A nanobody against a helical surface of fasciclin

The surface we are looking at belongs to a fasciclin from Cyanobacteriota, and it is almost entirely helical. One stretch is rich in threonine and alanine, while the other mixes aliphatic side chains with polar ones. Our binder, a nanobody, covers both. All the structures and binding effects here come from computation, and none has been measured.

The target sequence is: MPDIVDTAINAGSFNTLVTAITTAGLDTALKGSGPFTVFAPTDEAFSKLVSGTVESLLQDIPKLRQILEYHVVSGKVMAADVVKQNSVPTVEGSSLKIDASNGVKVNDATVVTPDVAADNGVIHAIDTVLIP

The starting nanobody is: QVQLQESGGGLVQPGGSLRLSCAASGFSSSYLAQSWVRQAPGEGREWVSTIPWKDGRTYYADSVEGRFTIARDNVKNTLYLLMDSLKSDDTAVYYCARLDMDPDRGLLAYWGQGTQVTVSS

Co-folded model of the target and the binder:
């Protein structure tokens, strides 16, 4: 079973995310033993950002890394476990707010494909990029 | 056809130096960032360095900071990695990457074929 990074590559809908992870130097950590939970914005999710946002983040690698780390949670947290919590701390340090009243929302993002298995964790595809 | 071609790898003794080059052809003059990434045998990929196109600021992995320098020559369309004080742990295939924004496809990374660096202990 592929790790989180290779799983995201193989899915084909996380191209911007994978490219950003590699450029910011997070791919080495995410290929580690984990386990990790990644709330992965789809390419469509990135298209919802204000024009120029991704370009600007690529000019400030520490900030890009911070934003990407906000999408990563230590431990393997399946969607059934996410919905039991009001908030989930991230590797960035800030927490994600959980709203499970109508589907599963993480901050303003909706989980569109939960529980995508990887060797070292789990991916939850989300429709909006998380900004701390 | 766009192409990135790395060169300058080879066999070097510990403490030695190498300069890697990554020649770009077929690209437009614009890009967002360029990076070096390496992969040792049996290991995952390890980010080495990034230079965004704006400001000339450079970023390095902790494992290479102070020893490696990323540089670019926009006239020659060439990216460099100057490696000093090489250690056996630096043995890997080194890949360059060039990032651009495609209006239809979003953020794209173009990769070279890699160049082998071997530091004999």
């Amino acid at each position: 079973m592929p790790d989180i990074v290779d799983t995201a590559i193989n899915a084909g809908s996380f191209n911007t995310l994978v490219t950003a992870i590699t450029t910011a130097g997070l791919d080495t950590a995410l290929k580690g033993s984990g386990p990790f939970t990644v709330f992965a914005p789809t390419d469509e999710a990135f298209s919802k950002l204000v024009s120029g946002t991704v370009e600007s983040l690529l000019q400030d690698i520490p900030k890009l890394r911070q934003i990407l780390e906000y999408h990563v949670v230590s431990g393997k947290v399946m969607a059934a476990d996410v919905v039991k919590q009001n908030s989930v701390p991230t590797v960035e340090g800030s927490s994600l707010k959980i709203d499970a009243s109508n589907g599963v929302k993480v901050n303003d993002a909706t989980v569109v494909t939960p529980d995508v298995a990887a060797d070292n964790g789990v991916i939850h595809a989300i429709d909006t990029v998380l900004i701390p | 056809q766009v192409q990135l071609q790395e060169s300058g790898g080879g066999l070097v003794q510990p403490g030695g130096s190498l300069r890697l080059s990554c020649a770009a052809s077929g690209f437009s003059s614009s890009y967002l960032a360029q990076s070096w990434v390496r992969q040792a045998p049996g290991e995952g990929r390890e980010w080495v360095s990034t230079i965004p196109w704006k400001d000339g600021r450079t970023y390095y992995a902790d494992s290479v900071e102070g020893r490696f320098t990323i540089a670019r020559d926009n006239v020659k369309n060439t990216l460099y990695l100057l490696m000093d004080s090489l250690k056996s742990d630096d043995t890997a295939v080194y890949y360059c990457a060039r990032l651009d924004m495609d209006p239809d496809r979003g953020l794209l990374a173009y990769w070279g074929q890699g160049t082998q660096v071997t530091v004999s202990s």

Numbering runs sequentially along each chain, with no antibody scheme. At the start, the nanobody's CDR1 lies against target E55, L58 and Q59, and CDR2 covers target Q59, I61 and P62. CDR3 reaches from target T16 and T19 across to V54 and L58, while framework tryptophans meet target T22 to G25. Each design is made from the best design so far and compared with it, and mutations always refer to the nanobody.

We begin with L32->R in CDR1 and T50->Y in CDR2, and predicted binding is greatly reduced. Binder L32 rests on target E55 and L58, while binder T50 touches target I61 and hydrogen-bonds to the backbone of target T23. The variant has no reliable pose, so its new contacts are unknown. Both replacements are larger and could crowd the interface, but we cannot separate their effects.

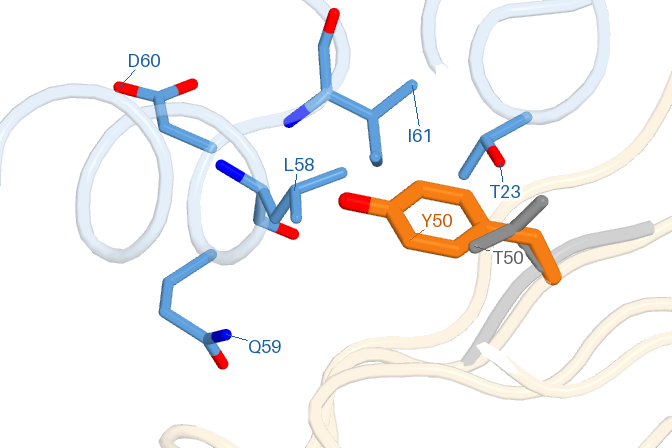
T50->Y is laid onto the earlier pose, with the old side chain gray, the new one orange, and target residues including T23, L58 and I61 blue. In every panel, a dashed line is a polar contact in that particular model; the description keeps to bonds found in a majority of the models.

With L107->H in CDR3, predicted affinity decreases sharply. The leucine bridges the two helical stretches by contacting target T16, T19 and L58. With histidine, the nanobody cannot be placed with confidence. A polar ring probably makes a poor partner for this patch of threonine methyl groups and leucine.

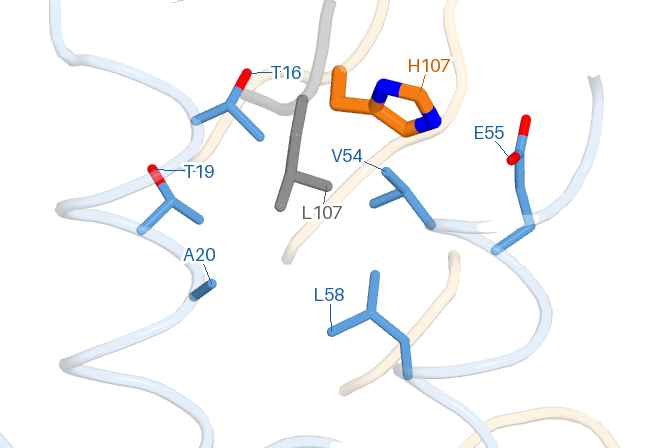
L107->H is overlaid on the earlier pose near target T16, T19 and L58.

Pairing L32->F with S35->D, both in CDR1, is computed to be strongly unfavorable. No dependable complex emerges. Phenylalanine may be too bulky against target E55 and L58. Alternatively, since binder S35 just grazes target T23, aspartate may put a charge where water has little access to it.

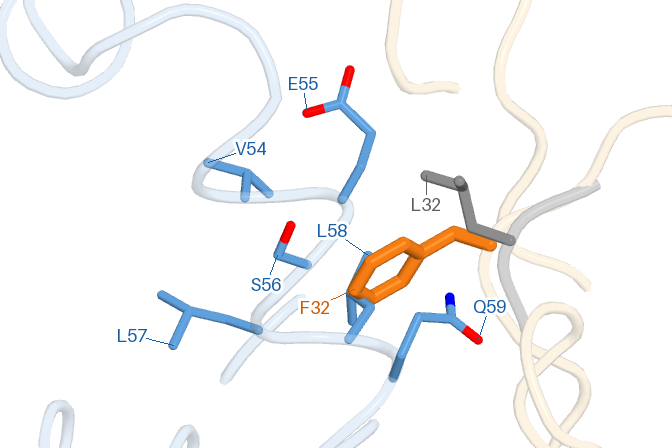
L32->F is shown on the earlier pose beside target E55, L58 and Q59.

In CDR2, P52->L and K54->R together make the modelled interaction much weaker. Both original residues lie against target Q59, and the backbone of binder K54 hydrogen-bonds to it. The variant's pose is uncertain. Removing proline could loosen the loop around that glutamine, although the arginine may also contribute.

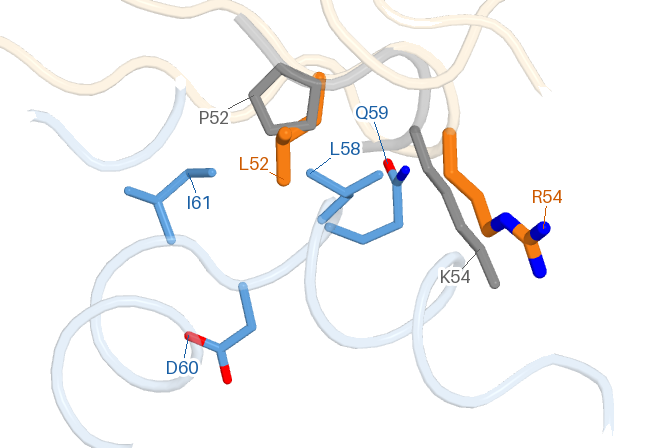
P52->L and K54->R are laid onto the earlier pose around target L58, Q59 and I61.

Now take L32->F with L99->F in CDR3, a combination predicted to be highly deleterious. Binder L99 sits among target T19, T23 and L58, and binder L32 also leans on that target leucine. No convincing pose accommodates the two rings. Crowding is plausible, but L32->F has appeared only in pairs, so its own cost is unknown.

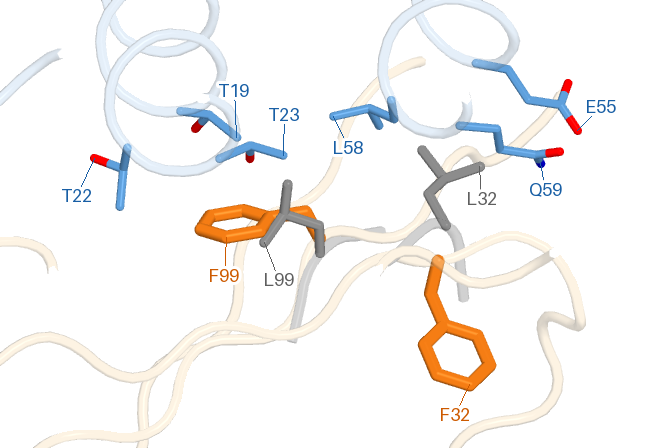
L99->F and L32->F appear with target T19, T23, E55 and L58.

At the same positions, L32->V and L99->I increase predicted affinity. Valine keeps the contacts with target E55 and L58 and the backbone hydrogen bond to target Q59. Isoleucine stays on target T19 but gives up T23 and L58, while binder L107 now reaches target V54. Perhaps the altered branching lets CDR3 settle differently, though this pair cannot tell us which mutation helps. Both are carried forward.

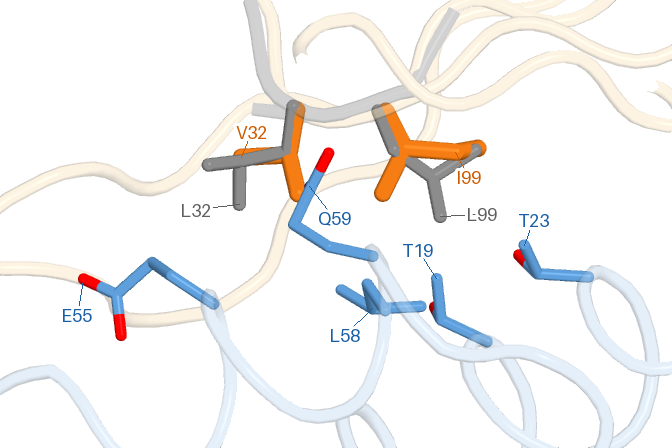
L32->V and L99->I are shown among target T19, T23, E55, L58 and Q59.

When we add R57->F in CDR2 and A109->P in CDR3, predicted binding is improved. Binder R57, which initially hydrogen-bonds to the backbone of target Q59, has no stable contact by this stage, and neither does phenylalanine. Proline sits against target T19, which alanine only brushes, and may also stiffen CDR3. Meanwhile, binder W47 loses its hydrogen bond to the backbone of target T23. Neither mutation is isolated here, and the pair becomes part of the best design so far.

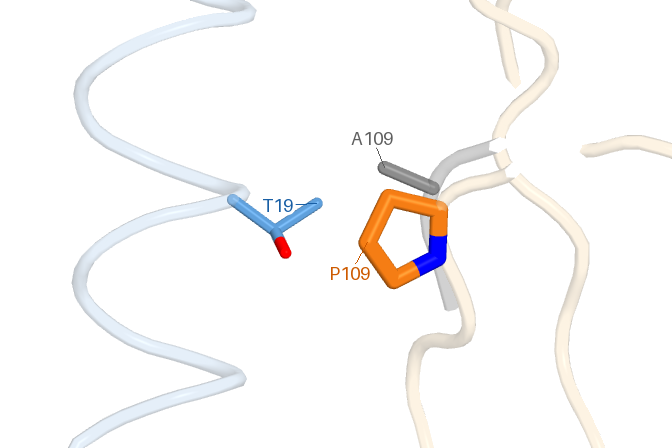
A109->P is shown next to target T19.

The design carrying A33->L in CDR1 and Y59->E in CDR2 shows a large decrease in predicted affinity. Binder A33 lies at the edge of contact with target T23 and L58, and binder Y59 covers target I61 and P62. The new pose is unreliable. Leucine may overfill a small space, and glutamate would offer a charge to a nonpolar patch.

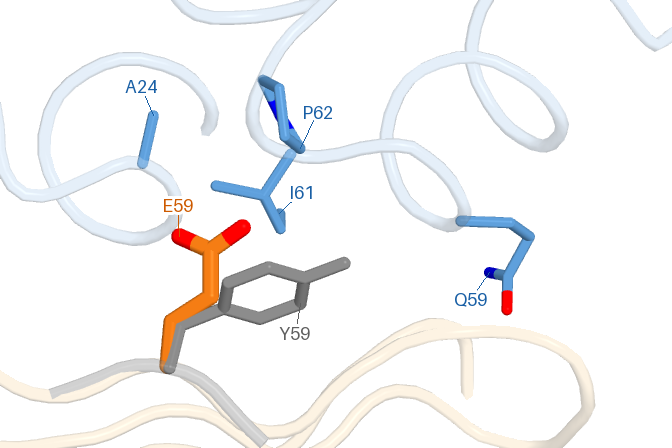
Y59->E is superimposed on the earlier pose near target I61 and P62.

On its own, T50->L is computed to be strongly unfavorable. The threonine hydrogen-bonds to the backbone of target T23, and with leucine there is no well-defined complex. Leucine both removes the hydroxyl and extends farther from the backbone, so this design alone cannot distinguish a lost bond from a poor fit.

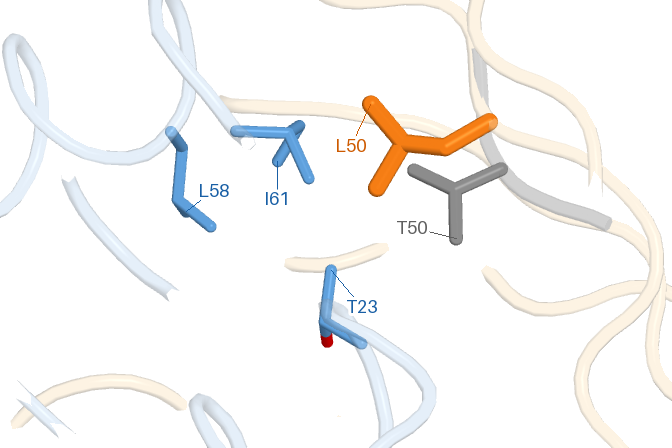
T50->L appears with target T23, L58 and I61.

Combine W53->T in CDR2 with L107->Q, and the modelled interaction gets far weaker. Binder W53 rests against target Q59, and binder L107 spans target T16, T19, V54 and L58. We get no trustworthy pose for the variant. Glutamine, like histidine, brings polarity to a largely nonpolar patch, but losing the tryptophan ring could matter too.

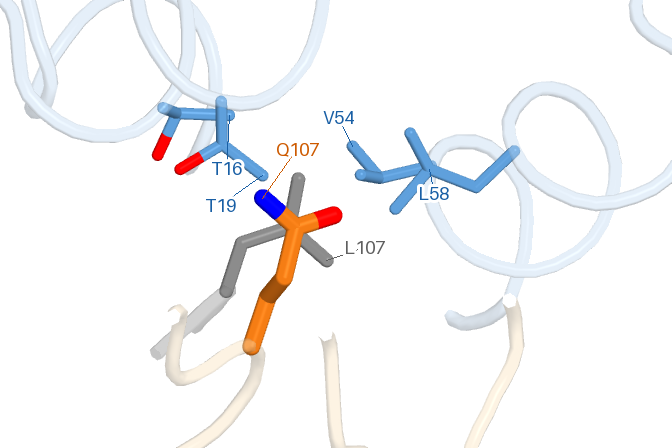
L107->Q is shown among target T16, T19, V54 and L58.

With A33->H and L107->F, predicted binding is greatly reduced. Both mutations introduce rings, one where alanine skims target T23 and L58, the other where leucine fits between the helices. The nanobody's placement becomes uncertain. Phenylalanine preserves hydrophobicity, so size or shape at either site is a reasonable suspect.

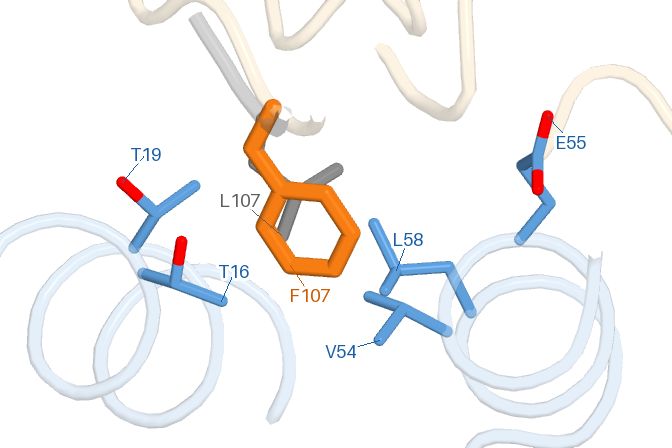
L107->F is laid onto the earlier pose beside target T16, T19, V54 and L58.

With T50->V and W53->Y, predicted binding is essentially unchanged. Valine gives up the hydrogen bond to target T23 and contacts target I61. Tyrosine stays against target Q59 and hydrogen-bonds to it through the binder backbone. Binder W47 also regains its bond to target T23 and touches target A24. Valine has nearly the shape of threonine, which suggests that size matters more than the hydroxyl here, although the other changes could be compensating. Neither mutation is kept.

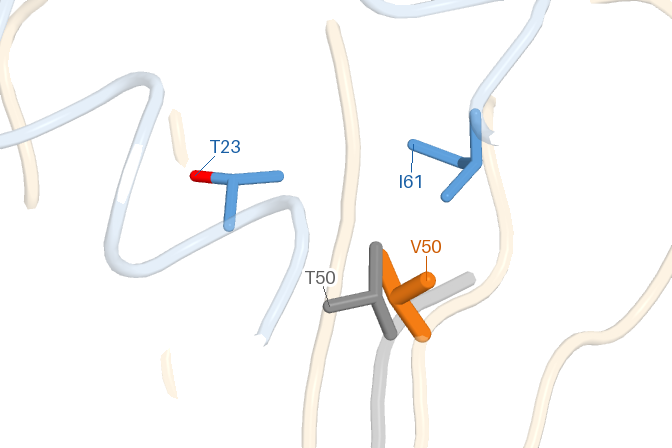
T50->V is shown with target T23 and I61.

The single mutation P52->A is predicted to be highly deleterious. Proline lies against target Q59, and the alanine variant has no secure pose. A smaller residue is unlikely to clash, so the inference is that proline's ring supplies useful packing, or holds CDR2 in the shape that meets the glutamine.

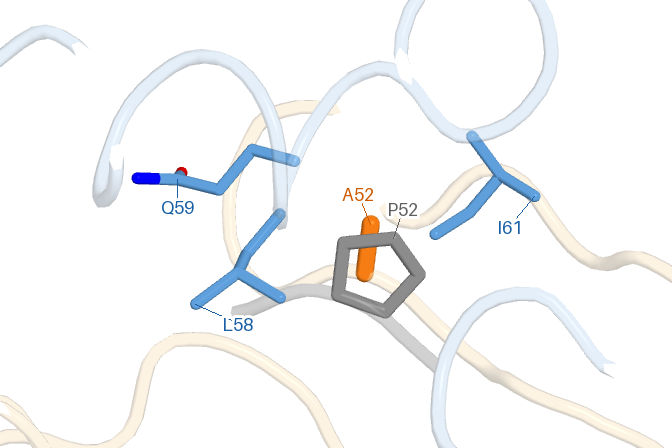
P52->A appears beside target L58, Q59 and I61.

For Y59->M, predicted affinity decreases steeply. The binder's tyrosine covers target I61 and P62, and methionine yields no reliable complex. Being nonpolar is apparently not enough. A flat, rigid ring probably suits this patch better than a flexible chain, which also fits the earlier glutamate design.

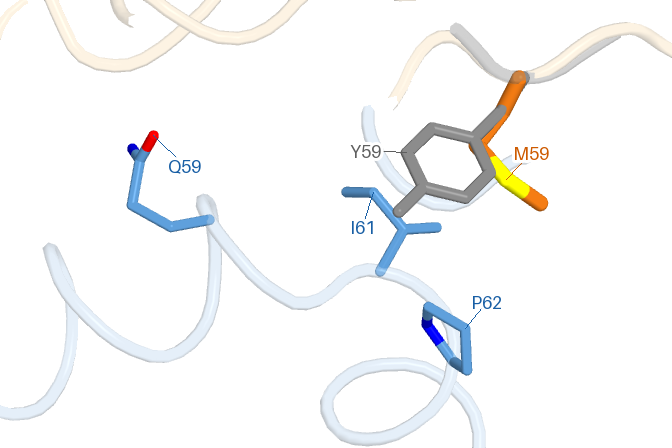
Y59->M is overlaid on the earlier pose with target Q59, I61 and P62.

In CDR3, M101->G with L107->I is predicted to be roughly neutral. Glycine retains only a glancing contact with target E55, where methionine rests. Isoleucine keeps the leucine's partners, target T16, T19, V54 and L58, and adds E55. The methionine may be dispensable, or the isoleucine may offset its loss. The best design so far stays as it is.

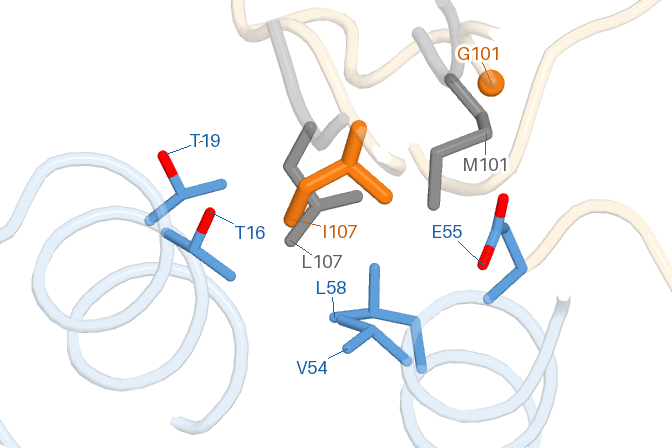
L107->I and M101->G are shown with target T16, T19, V54, E55 and L58.

V32->L restores the starting residue in CDR1, and the modelled interaction gets stronger. Both residues contact target E55 and L58 and make a backbone hydrogen bond to target Q59, so the local contacts do not explain the gain. Elsewhere, binder L107 adds a backbone hydrogen bond to target T16 and contact with target A20, perhaps reflecting closer seating. Leucine is carried forward. This suggests that L99->I drives the earlier paired gain, although the background has since changed.

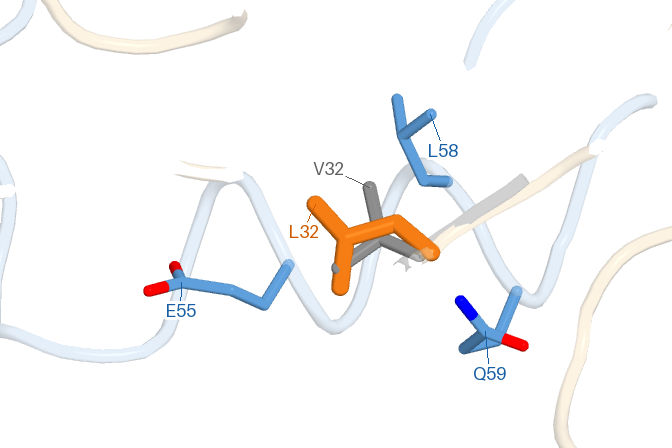
V32->L appears against target E55, L58 and Q59.

D55->S in CDR2, together with P109->A, leaves predicted binding about unchanged. The aspartate has no lasting contact, whereas serine touches target Q59 and hydrogen-bonds with it. Alanine largely loses proline's contact with target T19. Nearby, binder P52 reaches target L58, binder L107 gains a backbone bond to target T19, and binder W53 loses its backbone bond to target Q59. Gains and losses may cancel, or both mutations may matter little. Neither is kept.

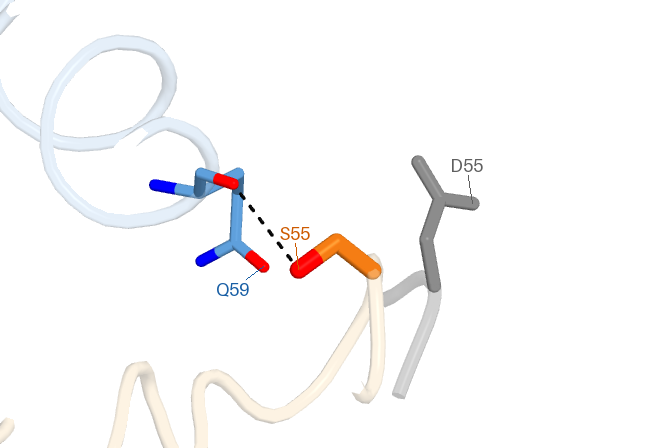
D55->S is shown beside target Q59.

The best design overall differs from the start by R57->F, L99->I and A109->P, and its predicted binding is greatly improved, with a confidently modelled interface.

Its sequence is: QVQLQESGGGLVQPGGSLRLSCAASGFSSSYLAQSWVRQAPGEGREWVSTIPWKDGFTYYADSVEGRFTIARDNVKNTLYLLMDSLKSDDTAVYYCARIDMDPDRGLLPYWGQGTQVTVSS

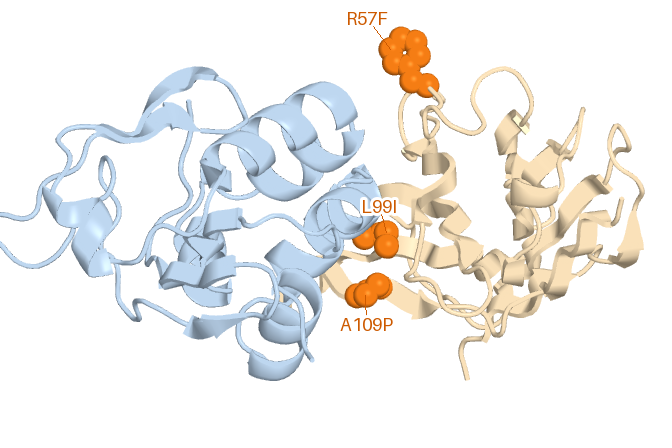
The whole final complex shows the target in pale blue and the nanobody in pale orange, with the side chains from R57->F, L99->I and A109->P as orange spheres.

So what does this target want from a binder? The predictions favor branched aliphatic side chains across its helices. That means leucine at binder position 107, or possibly isoleucine, spanning target T16, T19, V54 and L58, and leucine in preference to valine at binder position 32. Binder I99 and P109 cover target T19 in the best design, although neither is tested alone, and binder F57 has no clear interface role.

In CDR2, the predictions favor proline at position 52 beside target Q59, tyrosine at position 59 over target I61 and P62, and a compact threonine or perhaps valine at position 50. They argue against leucine at binder position 50, a flexible chain at 59, and polar side chains at 107. On the less direct evidence of paired mutations, they also favor keeping binder positions 33 and 35 small and uncharged, and avoiding aromatic rings at 32, 99 and 107.